Shaping a helical minibinder for a DUF4248 domain-containing protein

The target was a DUF4248 domain-containing protein from Bacteroidaceae: MAVGSLSSSIKLTLNKKPFMNKTETALLYFPDSTPKVAVRHLMRWIARCAPLLHALEATGYHPCQKSFTCRQLQLVYLHLGEP

The starting design was a 94-residue minibinder: NRRRALYERQARAIRERYLKKESAFDDRAQKRADRAFNNFYAAKRAAKSGDPELIRIAAAKWDRYREVLLQIDRQLDRYERQKRRELIRLALAN

The two are predicted to dock like this:
């Protein structure tokens, strides 16, 4: 369901890259911020989105992780919108 | 041409000013968020006893933490809107 609702461009990215650095992801959402601020901003968005936070935790997500798995990134895009 | 180069320099200066404002604010804001989270976490640990009052306190601290995060997001949105307005003004003047 989640993969089926994502754009073709995002599906292709997820198929080609099995994980993405949190900083890389954050900069897609906040390209005008420094890397540090972008990561903090993304983490605060995740913390405020209870459905996303719970879904991530169910996959074994830990806030200290430096990367998202493919499944975790799908969840981020589904809940926060594609960047 | 010189007109295009001046515009690009001015636009870059606007973006750099807001980058600095955002970074300075975010450093302070994240400390506030961390303190609010730590207050929640301590209350959550105390609530493990099952005491209804401690559970209520932990829920209130969680709500406070989310409020702090919302306030941070709103200020960052304000900076973004202010930056966008300045860039539009610059574009219209050129």
């Amino acid at each position: 369901m989640a993969v089926g609702s994502l754009s073709s461009s995002i599906k292709l990215t997820l198929n080609k890259k099995p994980f993405m650095n949190k900083t890389e992801t954050a900069l897609l959402y906040f390209p005008d911020s420094t890397p540090k601020v972008a990561v903090r901003h993304l983490m605060r968005w995740i913390a405020r989105c209870a459905p996303l936070l719970h879904a991530l935790e169910a996959t074994g997500y830990h806030p200290c992780q430096k990367s998202f798995t493919c499944r975790q990134l799908q969840l981020v895009y589904l809940h926060l919108g594609e960047p | 041409n010189r007109r295009r180069a001046l515009y690009e320099r001015q636009a870059r200066a606007i973006r750099e000013r807001y980058l600095k404002k955002e970074s300075a604010f975010d450093d302070r804001a994240q400390k506030r968020a961390d303190r609010a989270f730590n207050n929640f976490y301590a209350a959550k640990r105390a609530a493990k006893s099952g005491d209804p009052e401690l559970i209520r306190i932990a829920a209130a601290k969680w709500d406070r933490y989310r409020e702090v995060l919302l306030q941070i997001d709103r200020q960052l949105d304000r900076y973004e809107r202010q930056k966008r307005r300045e860039l539009i003004r610059l574009a219209l003047a050129n």

The target site comprised a loop (D32, S33, T34) and a largely basic helical surface including K36, V37, R40, H41, R44, W45 and R48. Binder helix 1 offered acidic side chains to K36, R40 and R44, while helix 2 ran from R48 across to D32. All structures and outcomes here were computed from predicted interfaces, not measured. Each variant was made from the best design so far, called the baseline, and every replacement was in the binder.

1. R15H+L69P+L70G replaced R15, which grazed target D32, and two leucines resting on target R48, with L69 also on R44. Next to the baseline, the variant was predicted to bind far worse. No reliable pose emerged, perhaps because adjacent proline and glycine destabilized helix 2.

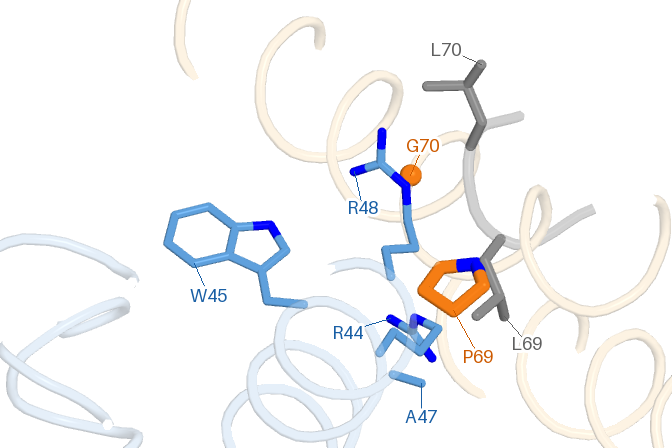
L69P+L70G is overlaid on the baseline pose by target R44 and R48, with old side chains gray, new ones orange and target residues blue. Throughout, dashed lines are the polar contacts of just the one model drawn; the discussion ignores those that don't recur across predictions.

2. L19Q+S23L+L69Y changed L19, which lay against target S33 and T34, S23, which skimmed T34 and V37, and L69 again. The modelled variant engaged the target far less strongly than the baseline did. Its placement was uncertain; tyrosine may have been too bulky beside the target arginines.

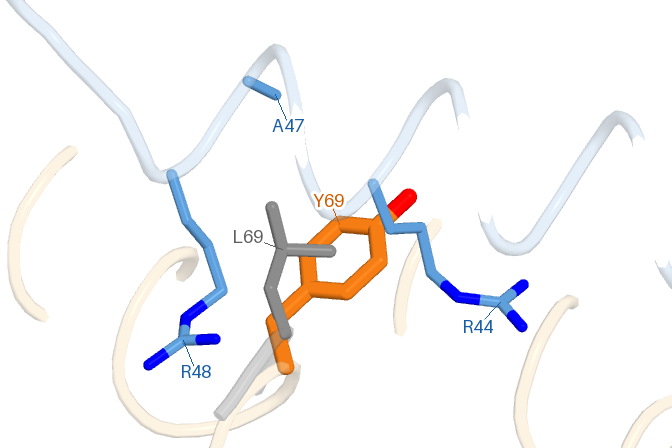
L69Y is overlaid near target R44, A47 and R48.

3. L19Q+S23K+D27Q altered the same two loop-facing positions and D27, which formed salt bridges with target K36 and R40. Together, the replacements greatly impaired predicted binding. No dependable contacts emerged, but losing an acid and adding a lysine plausibly suited this positive surface poorly.

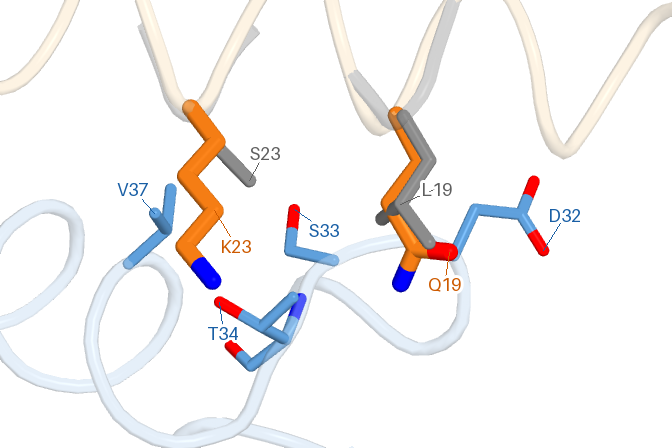
L19Q+S23K is overlaid beside target S33, T34 and V37.

4. D26E+Q30D+R66W+L69D involved three target arginines: binder D26 and Q30 met R40 and R44, binder R66 met R48, and binder L69 lay across R44 and R48. Compared with the baseline, predicted binding was far worse, with no clear pose. Extra negative charge apparently could not substitute for side-chain fit.

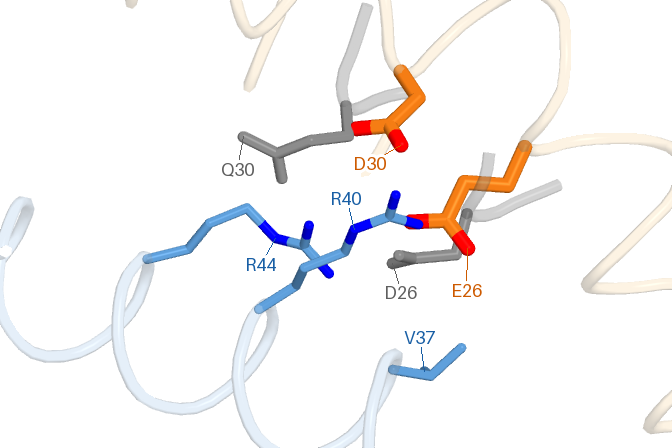
D26E+Q30D is overlaid by target V37, R40 and R44.

5. R66L+L69A+D73N changed three neighbors of target R48, including D73, which formed a salt bridge to it and hydrogen bonds to target H41 and W45. The variant was predicted to engage far less strongly than the baseline. It could not be placed reliably, so contacts did not explain the loss.

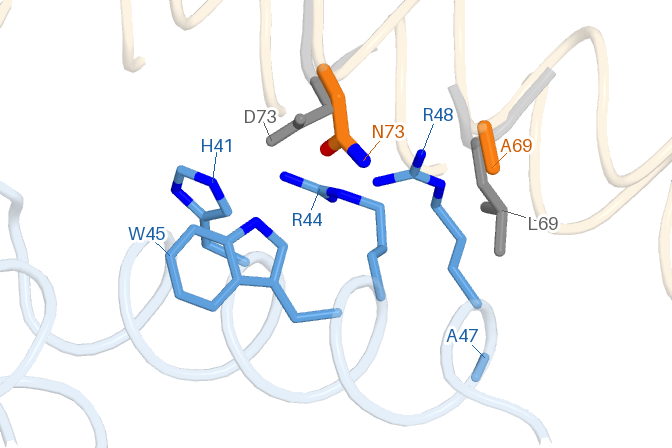
L69A+D73N is overlaid near target H41, R44, W45 and R48.

6. R66Y+L70W+I72W+D73Y put aromatics at three positions touching target R48 and at I72, which touched target R44. In this binder, they severely impaired computed binding. No convincing pose remained, possibly because four large rings crowded the helical face.

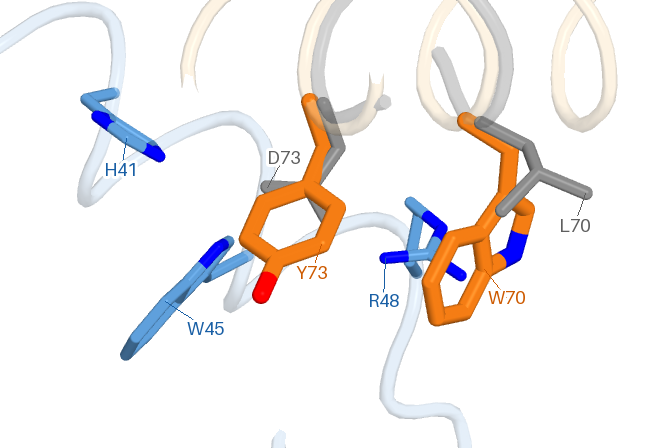
L70W+D73Y is overlaid beside target H41, W45 and R48.

7. R28P+S49G+L69N+R84Q changed only one steady contact residue, L69, on target R44 and R48. Next to the baseline, the variant was expected to bind far worse. Its pose was unresolved; polar asparagine may have fitted poorly against the arginines' hydrocarbon stems, although no replacement was isolated.

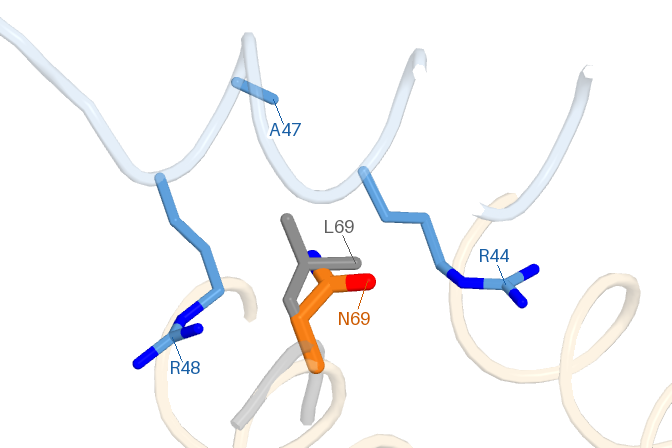
L69N is overlaid by target R44, A47 and R48.

8. L19N+R66L+K83R replaced L19 on target S33 and T34, R66 at target R48, whose backbone it hydrogen-bonded, and K83, paired with target D32. The modelled variant engaged the target far more strongly and became the baseline. N19 touched target T34, L66 lay against R48, and R83 kept the D32 salt bridge. Binder W62 gained contact with target L53, while binder E22 lost its hold on S33 and V37. Binder D73 lost its bond to W45 and now paired with R44. Leucine may have relieved repulsion from target R48 while preserving packing, but the three replacements shared the credit.

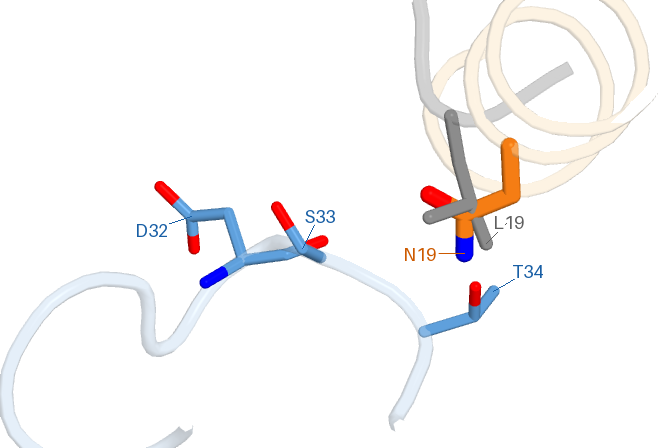
L19N is shown with target D32, S33 and T34.

9. R35K+D73N+R74Q neutralized D73, on target H41 and R44, and changed two arginines lacking steady contacts. These replacements greatly impaired predicted binding. The binder shifted: N73 touched target R71 and hydrogen-bonded to target Q74, and binder W62 left L53. The lost salt bridge may have helped position this particular sequence.

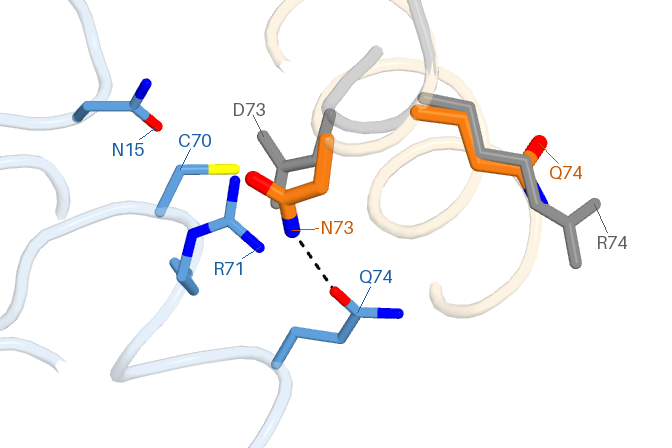
D73N+R74Q appears by target R71 and Q74, with the old binder laid onto the new pose.

10. R9E+L70I+L76F+R83K changed noncontacting R9, L70 on target R48, L76 on target V37 and H41, and R83 at target D32. Relative to the baseline, the variant was predicted to bind worse. All three interface positions kept their partners, although binder N19 lost T34. Altered side-chain shapes may have loosened the fit, but the contacts identified no clear cause.

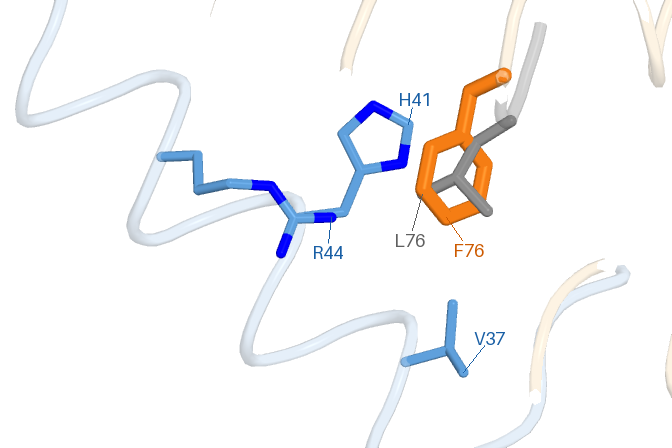
L76F is shown with target V37, H41 and R44.

11. D27Q+L66I+D73H+D77V altered L66 on target R48 and removed three acids: D27 bridged target K36 and R40, D73 bridged R44, and D77 brushed H41. Computed engagement was far weaker than the baseline's, without a trustworthy pose. Removing so much negative charge probably reduced attraction to the basic site.

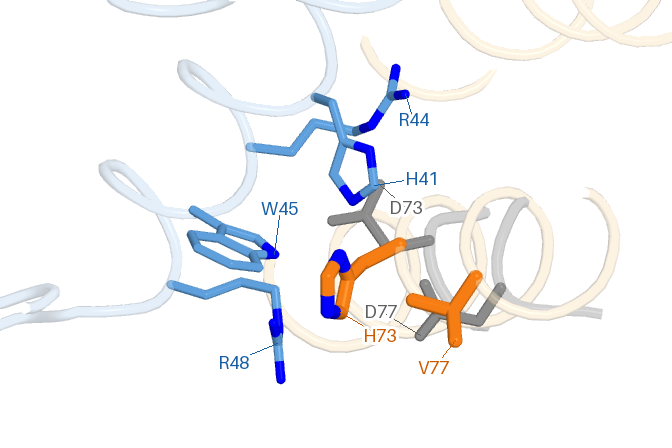
D73H+D77V is overlaid near target H41, R44 and W45.

12. R2E+L66R+R83K changed noncontacting R2 and restored the original residues facing target R48 and D32. Introduced together, they sharply impaired modelled binding and left the pose uncertain. This suggested that L66, R83 or both contributed to the gain in variant 8.

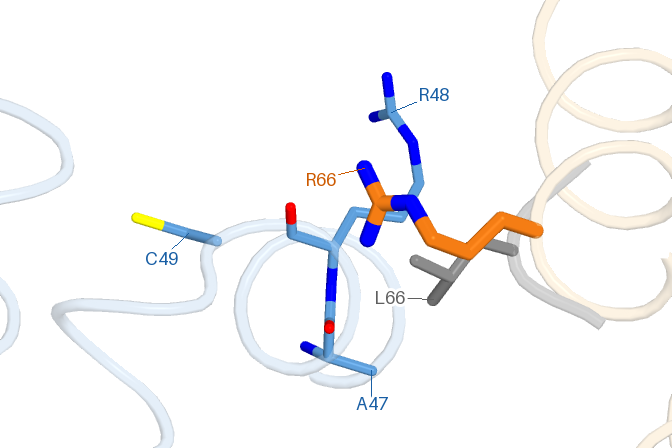
L66R is overlaid beside target A47, R48 and C49.

13. D73N+R74Q+R84Q+R89A removed the acid paired with target R44 and three arginines without steady contacts. Next to the baseline, predicted binding was far worse. The binder adopted a different pose, with N73 against target C70 and R71 and hydrogen-bonded to target Q74. Variant 9 had also moved, suggesting that the shared D73N+R74Q pair disfavored the original placement.

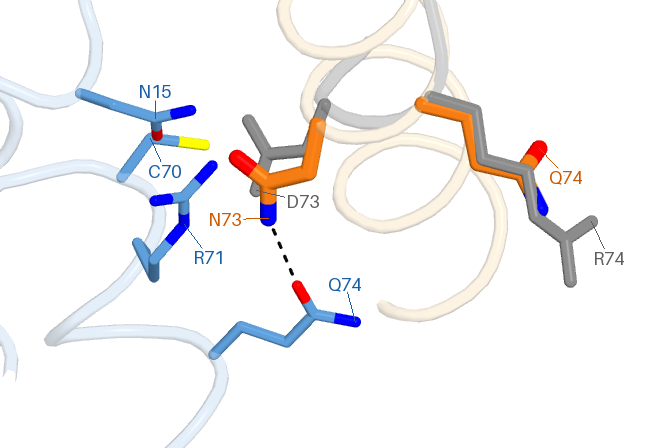
D73N+R74Q appears by target C70, R71 and Q74, with the old binder laid onto the new pose.

14. E22R+W62M+D73S replaced E22, loosely beside target S33 and V37, W62 on target L53, and D73 on target H41 and R44. The variant was expected to engage far less strongly than the baseline. No firm pose was found; a more positive binder and reduced packing against L53 were both plausible causes.

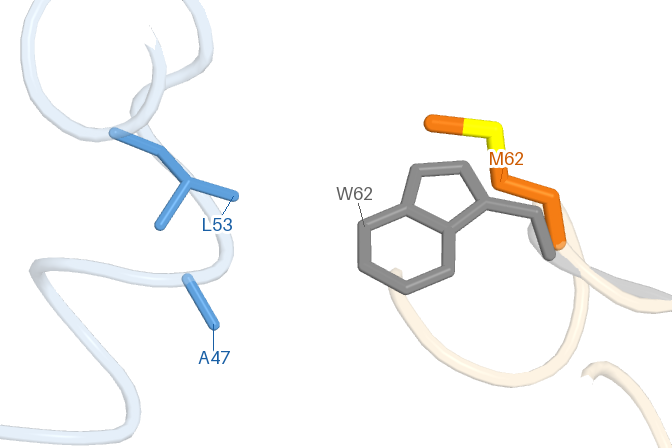
W62M is overlaid by target A47 and L53.

15. L66R+Y79L+R83E changed L66 on target R48, noncontacting Y79, and R83, paired with target D32. The combination greatly impaired predicted binding. Its contacts could not be assigned, but the baseline pose would have brought like charges together at both R48 and D32.

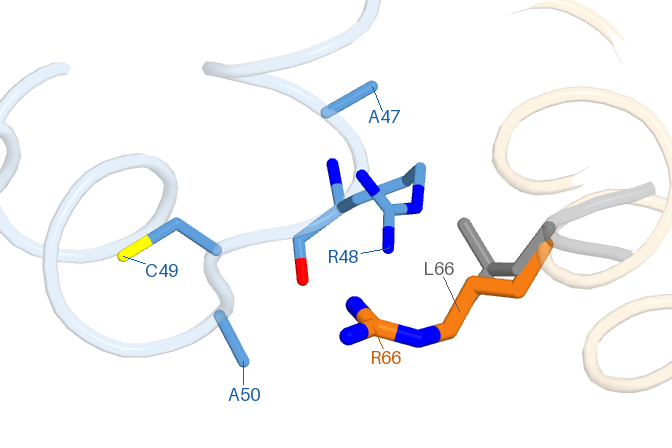
L66R is overlaid near target A47, R48, C49 and A50.

16. Q10K+R28P+L69A+D73N changed two noncontacting residues, L69 on target R44 and R48, and D73 on target H41 and R44. Next to the baseline, the variant was predicted to bind better, and it was kept. A69 still touched both arginines, while N73 hydrogen-bonded to target R44 and the H41 backbone. Binder E22 regained S33 and V37, and binder L66 reached A47. Alanine may have let helix 2 settle closer, with hydrogen bonds replacing the salt bridge. Yet L69A+D73N had fared poorly in variant 5, as had R28P in variant 7, so their effects apparently depended on the surrounding sequence.

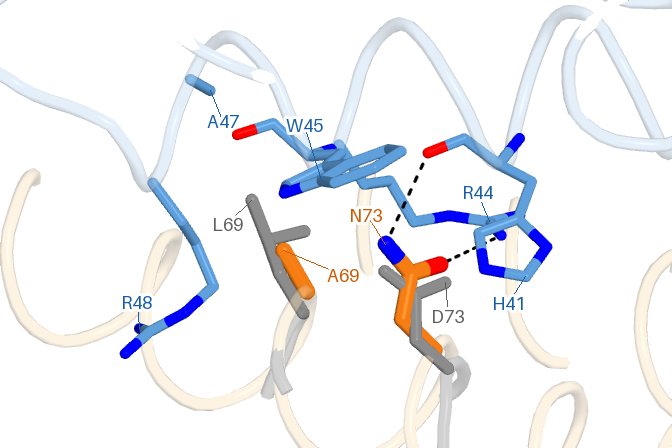
L69A+D73N is shown with target H41, R44, A47 and R48.

The best design was variant 16, which carried Q10K+L19N+R28P+R66L+L69A+D73N+K83R and was predicted, with a confidently modelled interface, to bind far better than the start: NRRRALYERKARAIRERYNKKESAFDDPAQKRADRAFNNFYAAKRAAKSGDPELIRIAAAKWDRYLEVALQINRQLDRYERQRRRELIRLALAN

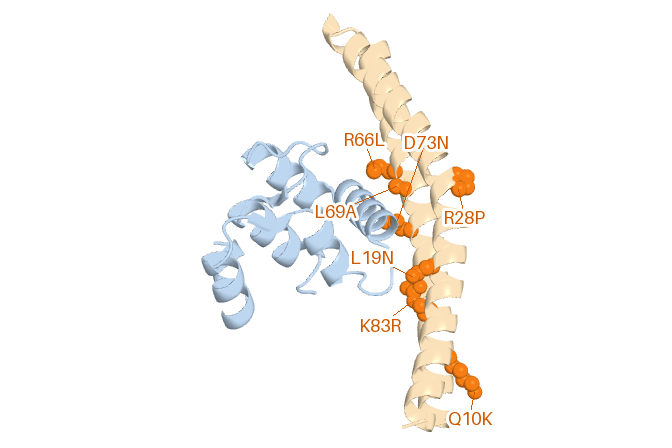
The final complex shows the target in pale blue and the binder in pale orange, with side chains differing from the start as orange spheres.

On binder helix 1, the predictions favored acids at 26 and 27 facing target K36, R40 and R44. Binder E22 and Q30 supported them with hydrogen bonds to target S33 and R44, and binder N19 rested on T34.

On helix 2, they favored nonpolar packing: W62 on target L53; L66, A69, L70 and I72 around target R44, A47 and R48; and L76 on target V37 and H41. Position 73 suited aspartate or, in some sequence contexts, asparagine bonded to target R44. Binder D77 hydrogen-bonded to target H41, and position 83 suited a positive partner for target D32, arginine in the best design.

The predictions disfavored combinations that placed like charges opposite target R48 or D32, removed the acid at binder 27, crowded helix 2 with aromatics, or put proline, glycine or polar residues into its 69–70 patch. Because replacements always came in groups, each preference remained an inference.